# Side-chain swaps in a minibinder for ribosomal protein bS6

The site on small ribosomal subunit protein bS6 poses a problem of mixed chemistry. Its strands, loops and helical segments present nonpolar side chains among acidic and basic ones, and a binder that covers them must compensate for the water it displaces from charged groups.

Target sequence: MKKYESIFILDERQVDDQGKAFAEEISELIKRIGGSLEETVPMGRKQFARKIEKKKSGIYYDFVFSVDEAKVKEVKDKYRLDKRVLRMQTFDYDERVKKIPANTKKLVSGEPYEQN

Starting binder, with 65 residues and three helices: QNPFGISDEELDRILAEPKLRFLFRIIQYAVKHPKLFPPGEPEIIAREFMKMVAEFRKREAAANQ

A model of the two together, with the target as the first chain:
């Protein structure tokens, strides 16, 4: 058993109800392959920086789950050619959620903060 | 230490909200795996995260009058 996080971007024209049925399919697949779905985060519609398959936006989902490492490929393979899925990325889950990488500053426009 | 200007205590409260936690984790993935993300996407996600943090702070300020 190993913990993963998958980020899905769905085509809003290919799903109903903000992808609710799609999220249920993920839950069913994870259970069928002997895993556990630990968290589902429906983020809703978001604009892309660059078009994905000629689309300007998509519906974002975060899935946190545990499966046998030998089985994680089945999740990836099932959705590889699915027309509802514009992009899918699966990462090893890092439990050190509060550790901020040193070069994050390049991504964020923030002012220095001073405390007295 | 923290490029967002967020204390450890405040970050605990922010990361308790699933949507804020998700954006924060994408930022970490983008820094660790920059080639997996299209140019510009990590910056948009970081900007969205900071916008949601600002909204979170406003909700807390209103609740704590």

Each trial alters the incumbent, the best design so far, and is compared with it. All structures and binding outcomes are computational predictions, based on a model's assessment of the interface rather than on measurement.

## Helix 1 and the face over the target's strands

Trial 1 swaps L to K at position 11, in helix 1, and predicted binding is essentially unchanged. The leucine rests against target K98, whereas the lysine hydrogen-bonds to that residue's backbone. One interaction plausibly offsets the other, and L11 stays.

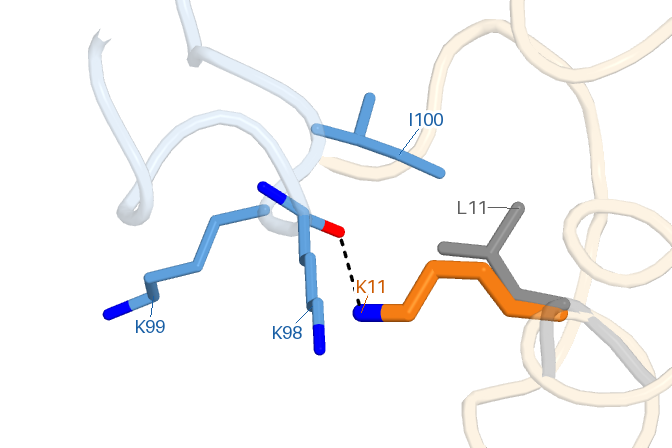
L to K at position 11 beside target K98, K99 and I100, with the old side chain gray, the new one orange and target residues blue. Only one of the repeated predictions is pictured each time, with dashes for its possible hydrogen bonds; the description keeps to bonds found in a majority of the models.

Trial 2 combines L to V at position 23 with R to K at position 25, both in helix 2. The pair is expected to hurt greatly. In the incumbent, L23 touches target M43, while R25 forms a salt bridge with target E5, lies against Y93 and hydrogen-bonds to the D94 backbone. The variant has no reliable modelled placement, so a loss of reach in the shorter side chains is only a possible explanation.

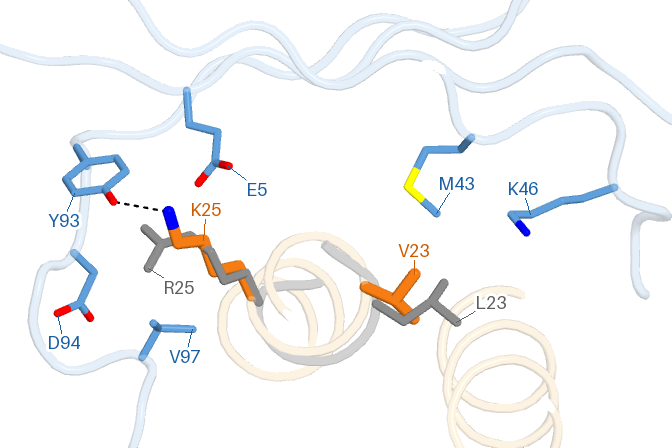
L to V at position 23 and R to K at position 25, with target E5, M43, Y93 and D94.

In trial 3, L to F at position 36 and P to V at position 42 together reduce predicted binding. Binder loop residue 36 leaves target F91 for I7, R87, M88 and Q89, and its backbone hydrogen bond moves from Q89 to R87. Position 42, in helix 3, still meets target L107. Binder F22 loses target I7 and Y61, suggesting a disturbance that extends to helix 2.

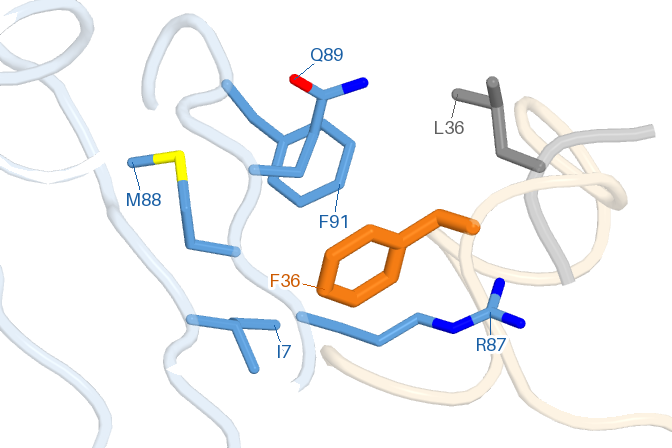
L to F at position 36, with target I7, R87, Q89 and F91.

Trial 4, F to R at position 22, is expected to hurt. This helix 2 phenylalanine sits among target I7, V41, M43, Y61 and D62. Arginine probably suits that largely nonpolar patch poorly, although the variant's pose is too uncertain to assign new contacts.

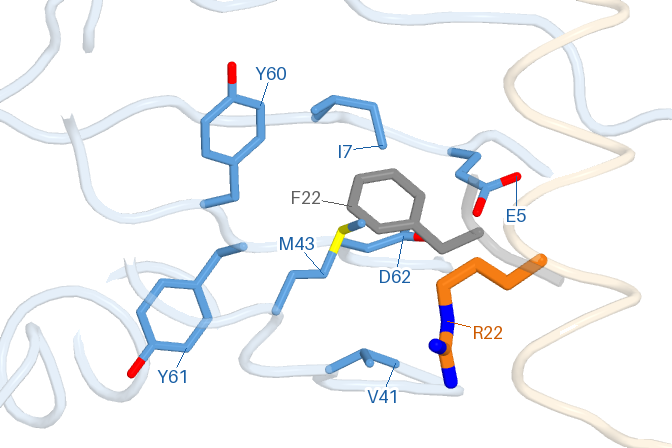
F to R at position 22, with target I7, V41, M43, Y61 and D62.

## Helices 2 and 3 near target D94, E5 and K46

Trial 5 swaps N to V at position 2 and Q to Y at position 28, and predicted binding is improved. In helix 2, the glutamine's hydrogen bonds to the backbone of target V97 and K99 give way to a tyrosine that hydrogen-bonds to D94 and lies along R96, V97 and I100. Near the binder's N-terminus, position 2 releases target I100, and P3 also disengages. A broad ring with a polar tip plausibly suits this mixed target loop, but neither swap is tested alone. Both are carried forward.

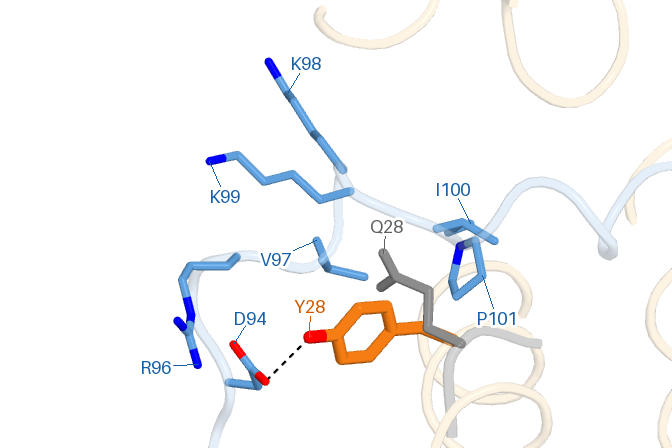
Q to Y at position 28, with target D94, R96, V97 and I100.

With Y to K at position 29, trial 6 sharply reduces predicted binding. The helix 2 tyrosine hydrogen-bonds to target E5 and leans on both E5 and F91. Lysine forms a salt bridge with E5 and still reaches F91, but neighbouring binder Y28 loses its hold on target D94. Charge pairing apparently cannot replace the shape and support of the ring.

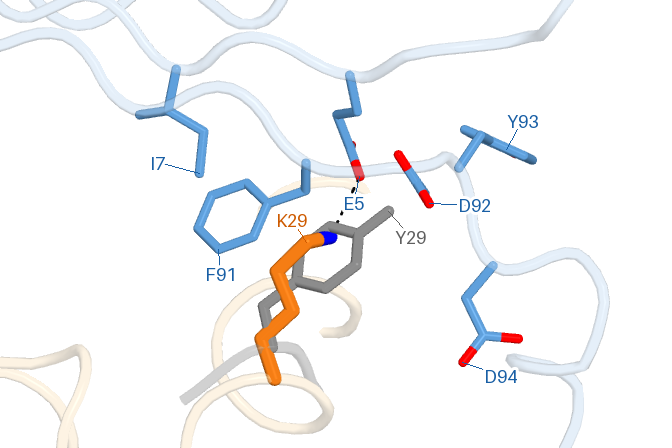
Y to K at position 29, with target E5, F91 and D94.

Trial 7 changes E to D at position 48, in helix 3, a swap expected to help. Both acids form a salt bridge with target K46, although aspartate gives up the additional packing against it. Binder I45 now meets K46, I26 meets target Y60, and Y29 hydrogen-bonds to the target D92 backbone, while Y28 loses target I100. The shorter acid may let the helices settle closer. D48 joins the incumbent.

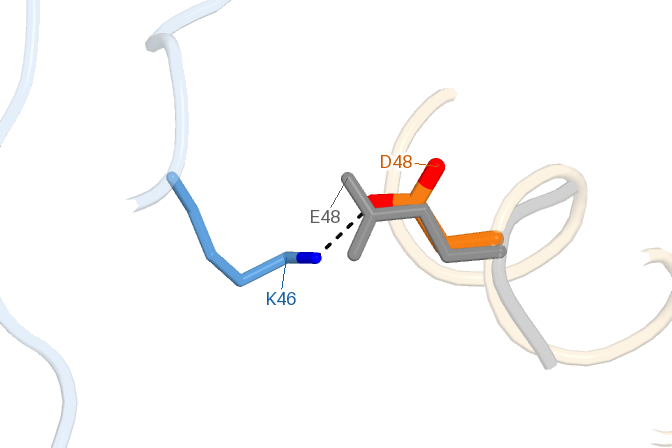
E to D at position 48, with target K46.

## Helix 2 and its neighbours across the strands and loop

Trial 8 swaps L to Q at position 23, and predicted binding is greatly reduced. Nonpolar contact with target M43 is exchanged for a hydrogen bond to K46. Binder F22 also loses target V41, and both F22 and I26 lose target Y60. Leucine seems to support a hydrophobic cluster worth more than the new polar bond.

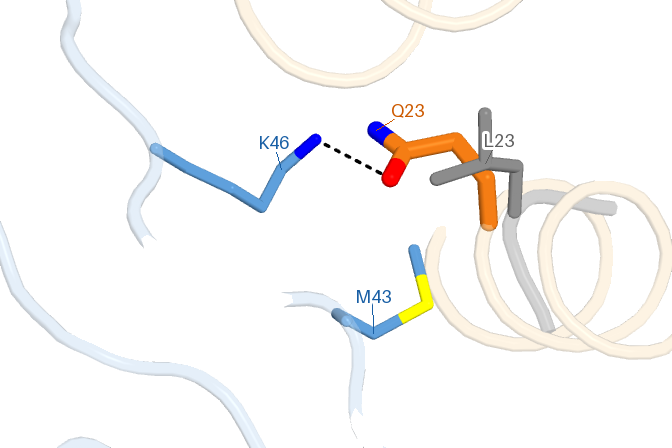
L to Q at position 23, with target M43 and K46.

Trial 9 pairs F to Y at position 22 with F to P at position 49, which is expected to hurt severely. No dependable pose emerges. The added hydroxyl could be costly in the nonpolar patch around binder F22. Alternatively, proline could disrupt helix 3, even though F49 has no persistent target contact. The two effects cannot be separated.

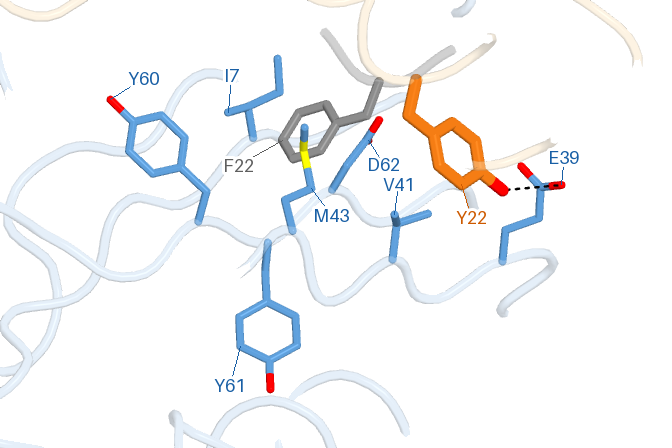
F to Y at position 22, with target I7, V41, M43, Y60 and D62.

In trial 10, P to D at position 18 and R to K at position 21 bring a large reduction in predicted binding. The proline, early in helix 2, touches target V41, whereas aspartate puts a negative charge near target E39. Lysine preserves the arginine's salt bridge with E39. Repulsion is therefore a reasonable suspect, though binder I26 and I45 also lose contacts.

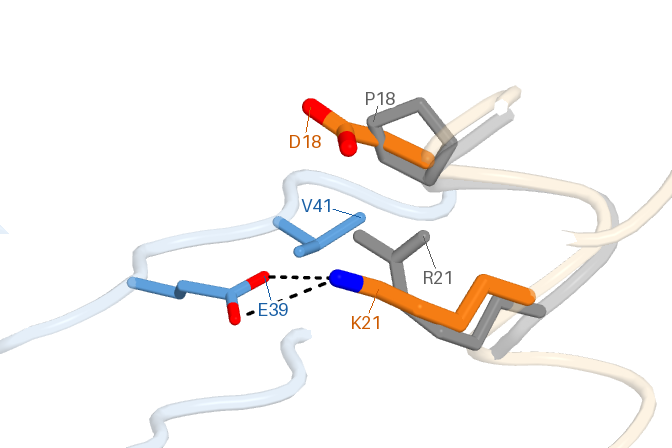
P to D at position 18 and R to K at position 21, with target E39 and V41.

Trial 11 introduces P to H at position 18 and L to E at position 23. Predicted binding is much reduced. Histidine keeps the contact with target V41, and glutamate keeps M43 while adding a salt bridge to K46, so the local contacts do not explain the result. As in trial 8, however, binder F22 and I26 lose target Y60, consistent with a polar residue at 23 unsettling the cluster.

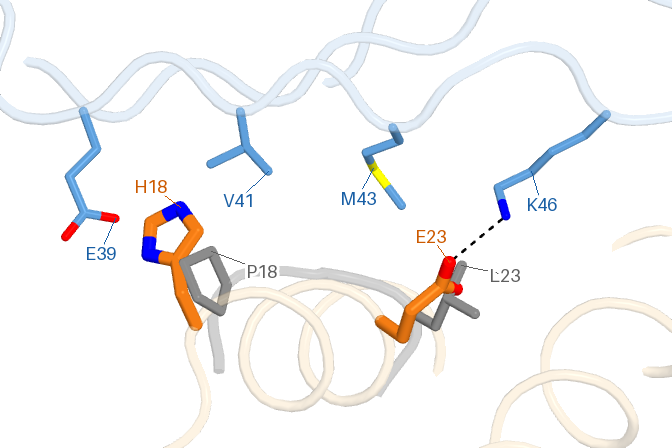
P to H at position 18 and L to E at position 23, with target V41, M43 and K46.

Trial 12, D to E at position 12 with I to R at position 27, is expected to hurt substantially. Helix 1 loses its salt bridge to target K98. In helix 2, the isoleucine only grazes target T104, L107 and V108, while arginine lies against L107. Binder F22 also loses target V41 and Y61. The missing ion pair and the new charge beside a nonpolar surface could both contribute.

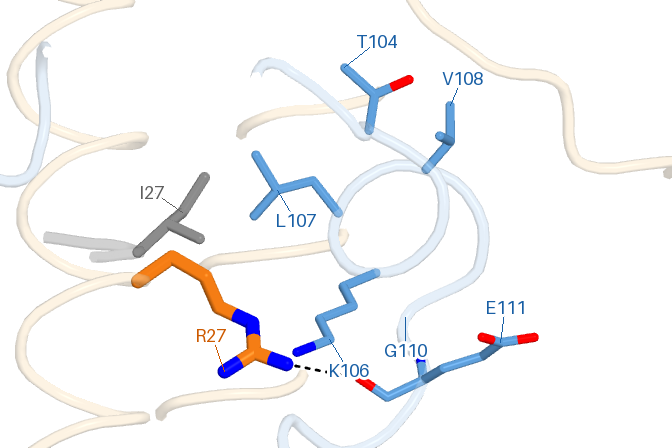
I to R at position 27, with target T104, L107 and V108.

Trial 13 swaps F to K at position 22 and F to Y at position 24, strongly reducing predicted binding. Lysine forms salt bridges with target E5, E39 and D62 but abandons I7, Y60 and Y61. Tyrosine gives up target V97 and hydrogen-bonds to the backbone of K98 and I100. Read alongside trial 4, this suggests that new polar bonds do not repay the cost of replacing the ring at 22 with a charge.

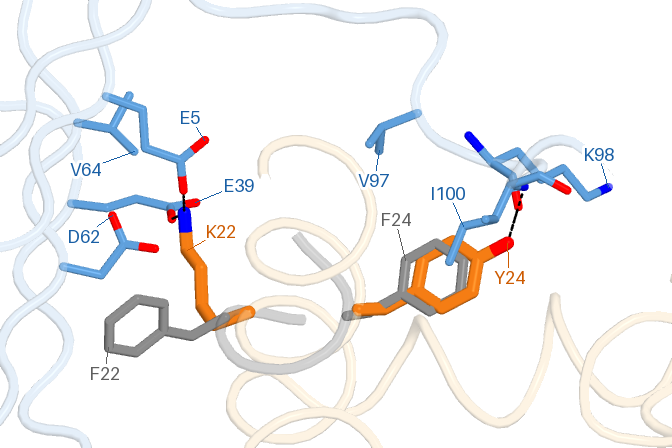
F to K at position 22 and F to Y at position 24, with target E5, E39, D62, K98 and I100.

## The binder's loops and the interface rim

Trial 14 combines P to S at position 38 with I to M at position 44, and predicted binding is improved. The loop proline only brushes target R87, whereas serine contacts I52. In helix 3, position 44 shifts from target A49 to K46, and nearby binder F37 loses target Q89. A more pliable loop or methionine's flexible reach may improve the fit, but their shares are unknown. Both swaps enter the incumbent.

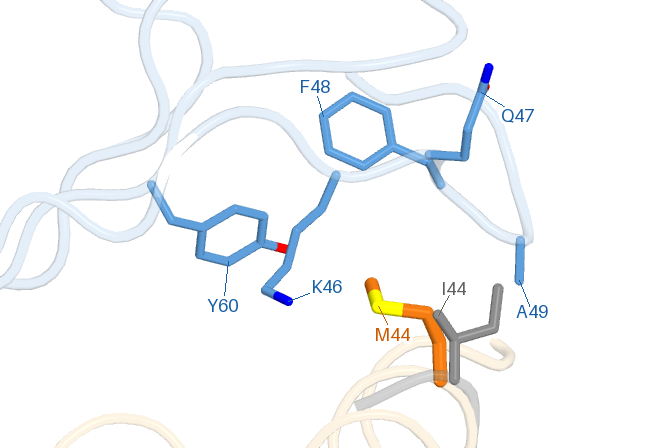
I to M at position 44, with target K46, A49 and Y60.

Trial 15 makes two swaps, F to M at position 4 and I to Y at position 27, and is expected to hurt. The phenylalanine in the N-terminal loop covers target T104 and V108, while methionine merely skims S109. Tyrosine engages target L107 and Y113, but binder F22 loses target Y61 and S38 loses target I52. The losses appear to outweigh the fuller contact at 27.

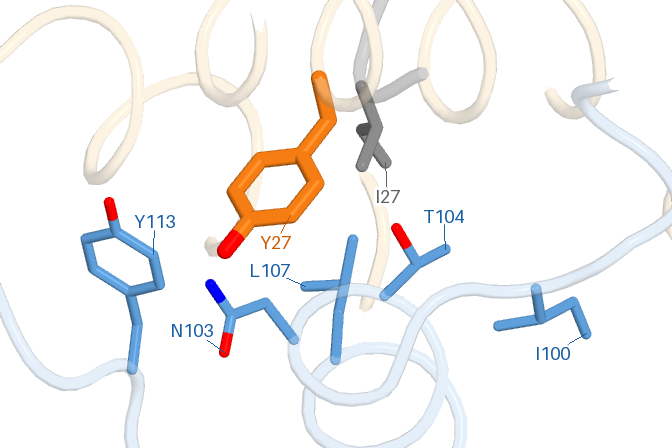
I to Y at position 27, with target I100, L107 and Y113.

In trial 16, K to F at position 32 leaves predicted binding about the same. This helix 2 lysine pairs with target D94 in the starting design, but it has no lasting target contact in the incumbent, and phenylalanine makes none either. That detachment probably explains the tolerance. K32 is retained.

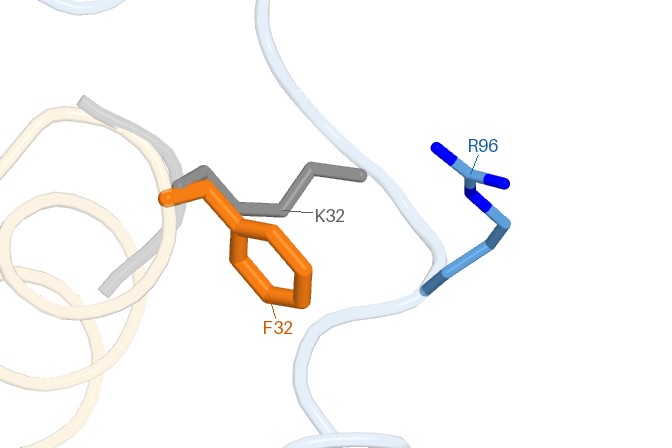
K to F at position 32, with target R96.

## The whole interface

The best design comes from trial 14, and its predicted binding is greatly improved over the start, with a confidently modelled interface. It carries N to V at position 2, Q to Y at position 28, P to S at position 38, I to M at position 44 and E to D at position 48.

Final sequence: QVPFGISDEELDRILAEPKLRFLFRIIYYAVKHPKLFSPGEPEMIARDFMKMVAEFRKREAAANQ

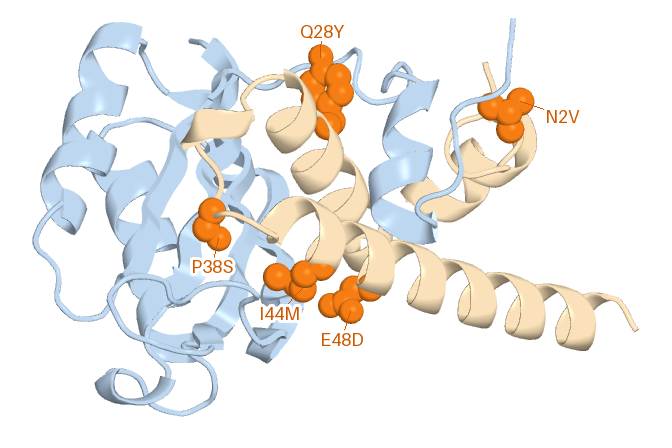
The final complex, with the target pale blue, the binder pale orange and side chains that differ from the start as orange spheres.

The predictions favor a nonpolar centre on binder helix 2, with phenylalanine at 22 over target I7, V41, M43 and Y60, and leucine at 23 against target M43. They also favor tyrosine at 29, spanning target E5 and F91, and the shorter acid, aspartate, at 48 beside target K46.

Support for other positions comes only from paired swaps. The favored designs have tyrosine at 28 along the target loop around D94, serine at 38 and methionine at 44. They keep phenylalanine at 4, proline at 18, isoleucine at 27, and the salt bridges from binder D12, R21 and R25 to target K98, E39 and E5, respectively. Positions 11 and 32 each tolerate the one alternative tried.

The predictions disfavor positive charge at 22 or 29 and polar side chains at 23, and, less certainly, an acid near target E39 or proline at 49 within helix 3. On this target, a new hydrogen bond or salt bridge is not expected to help when it comes at the expense of the central nonpolar packing.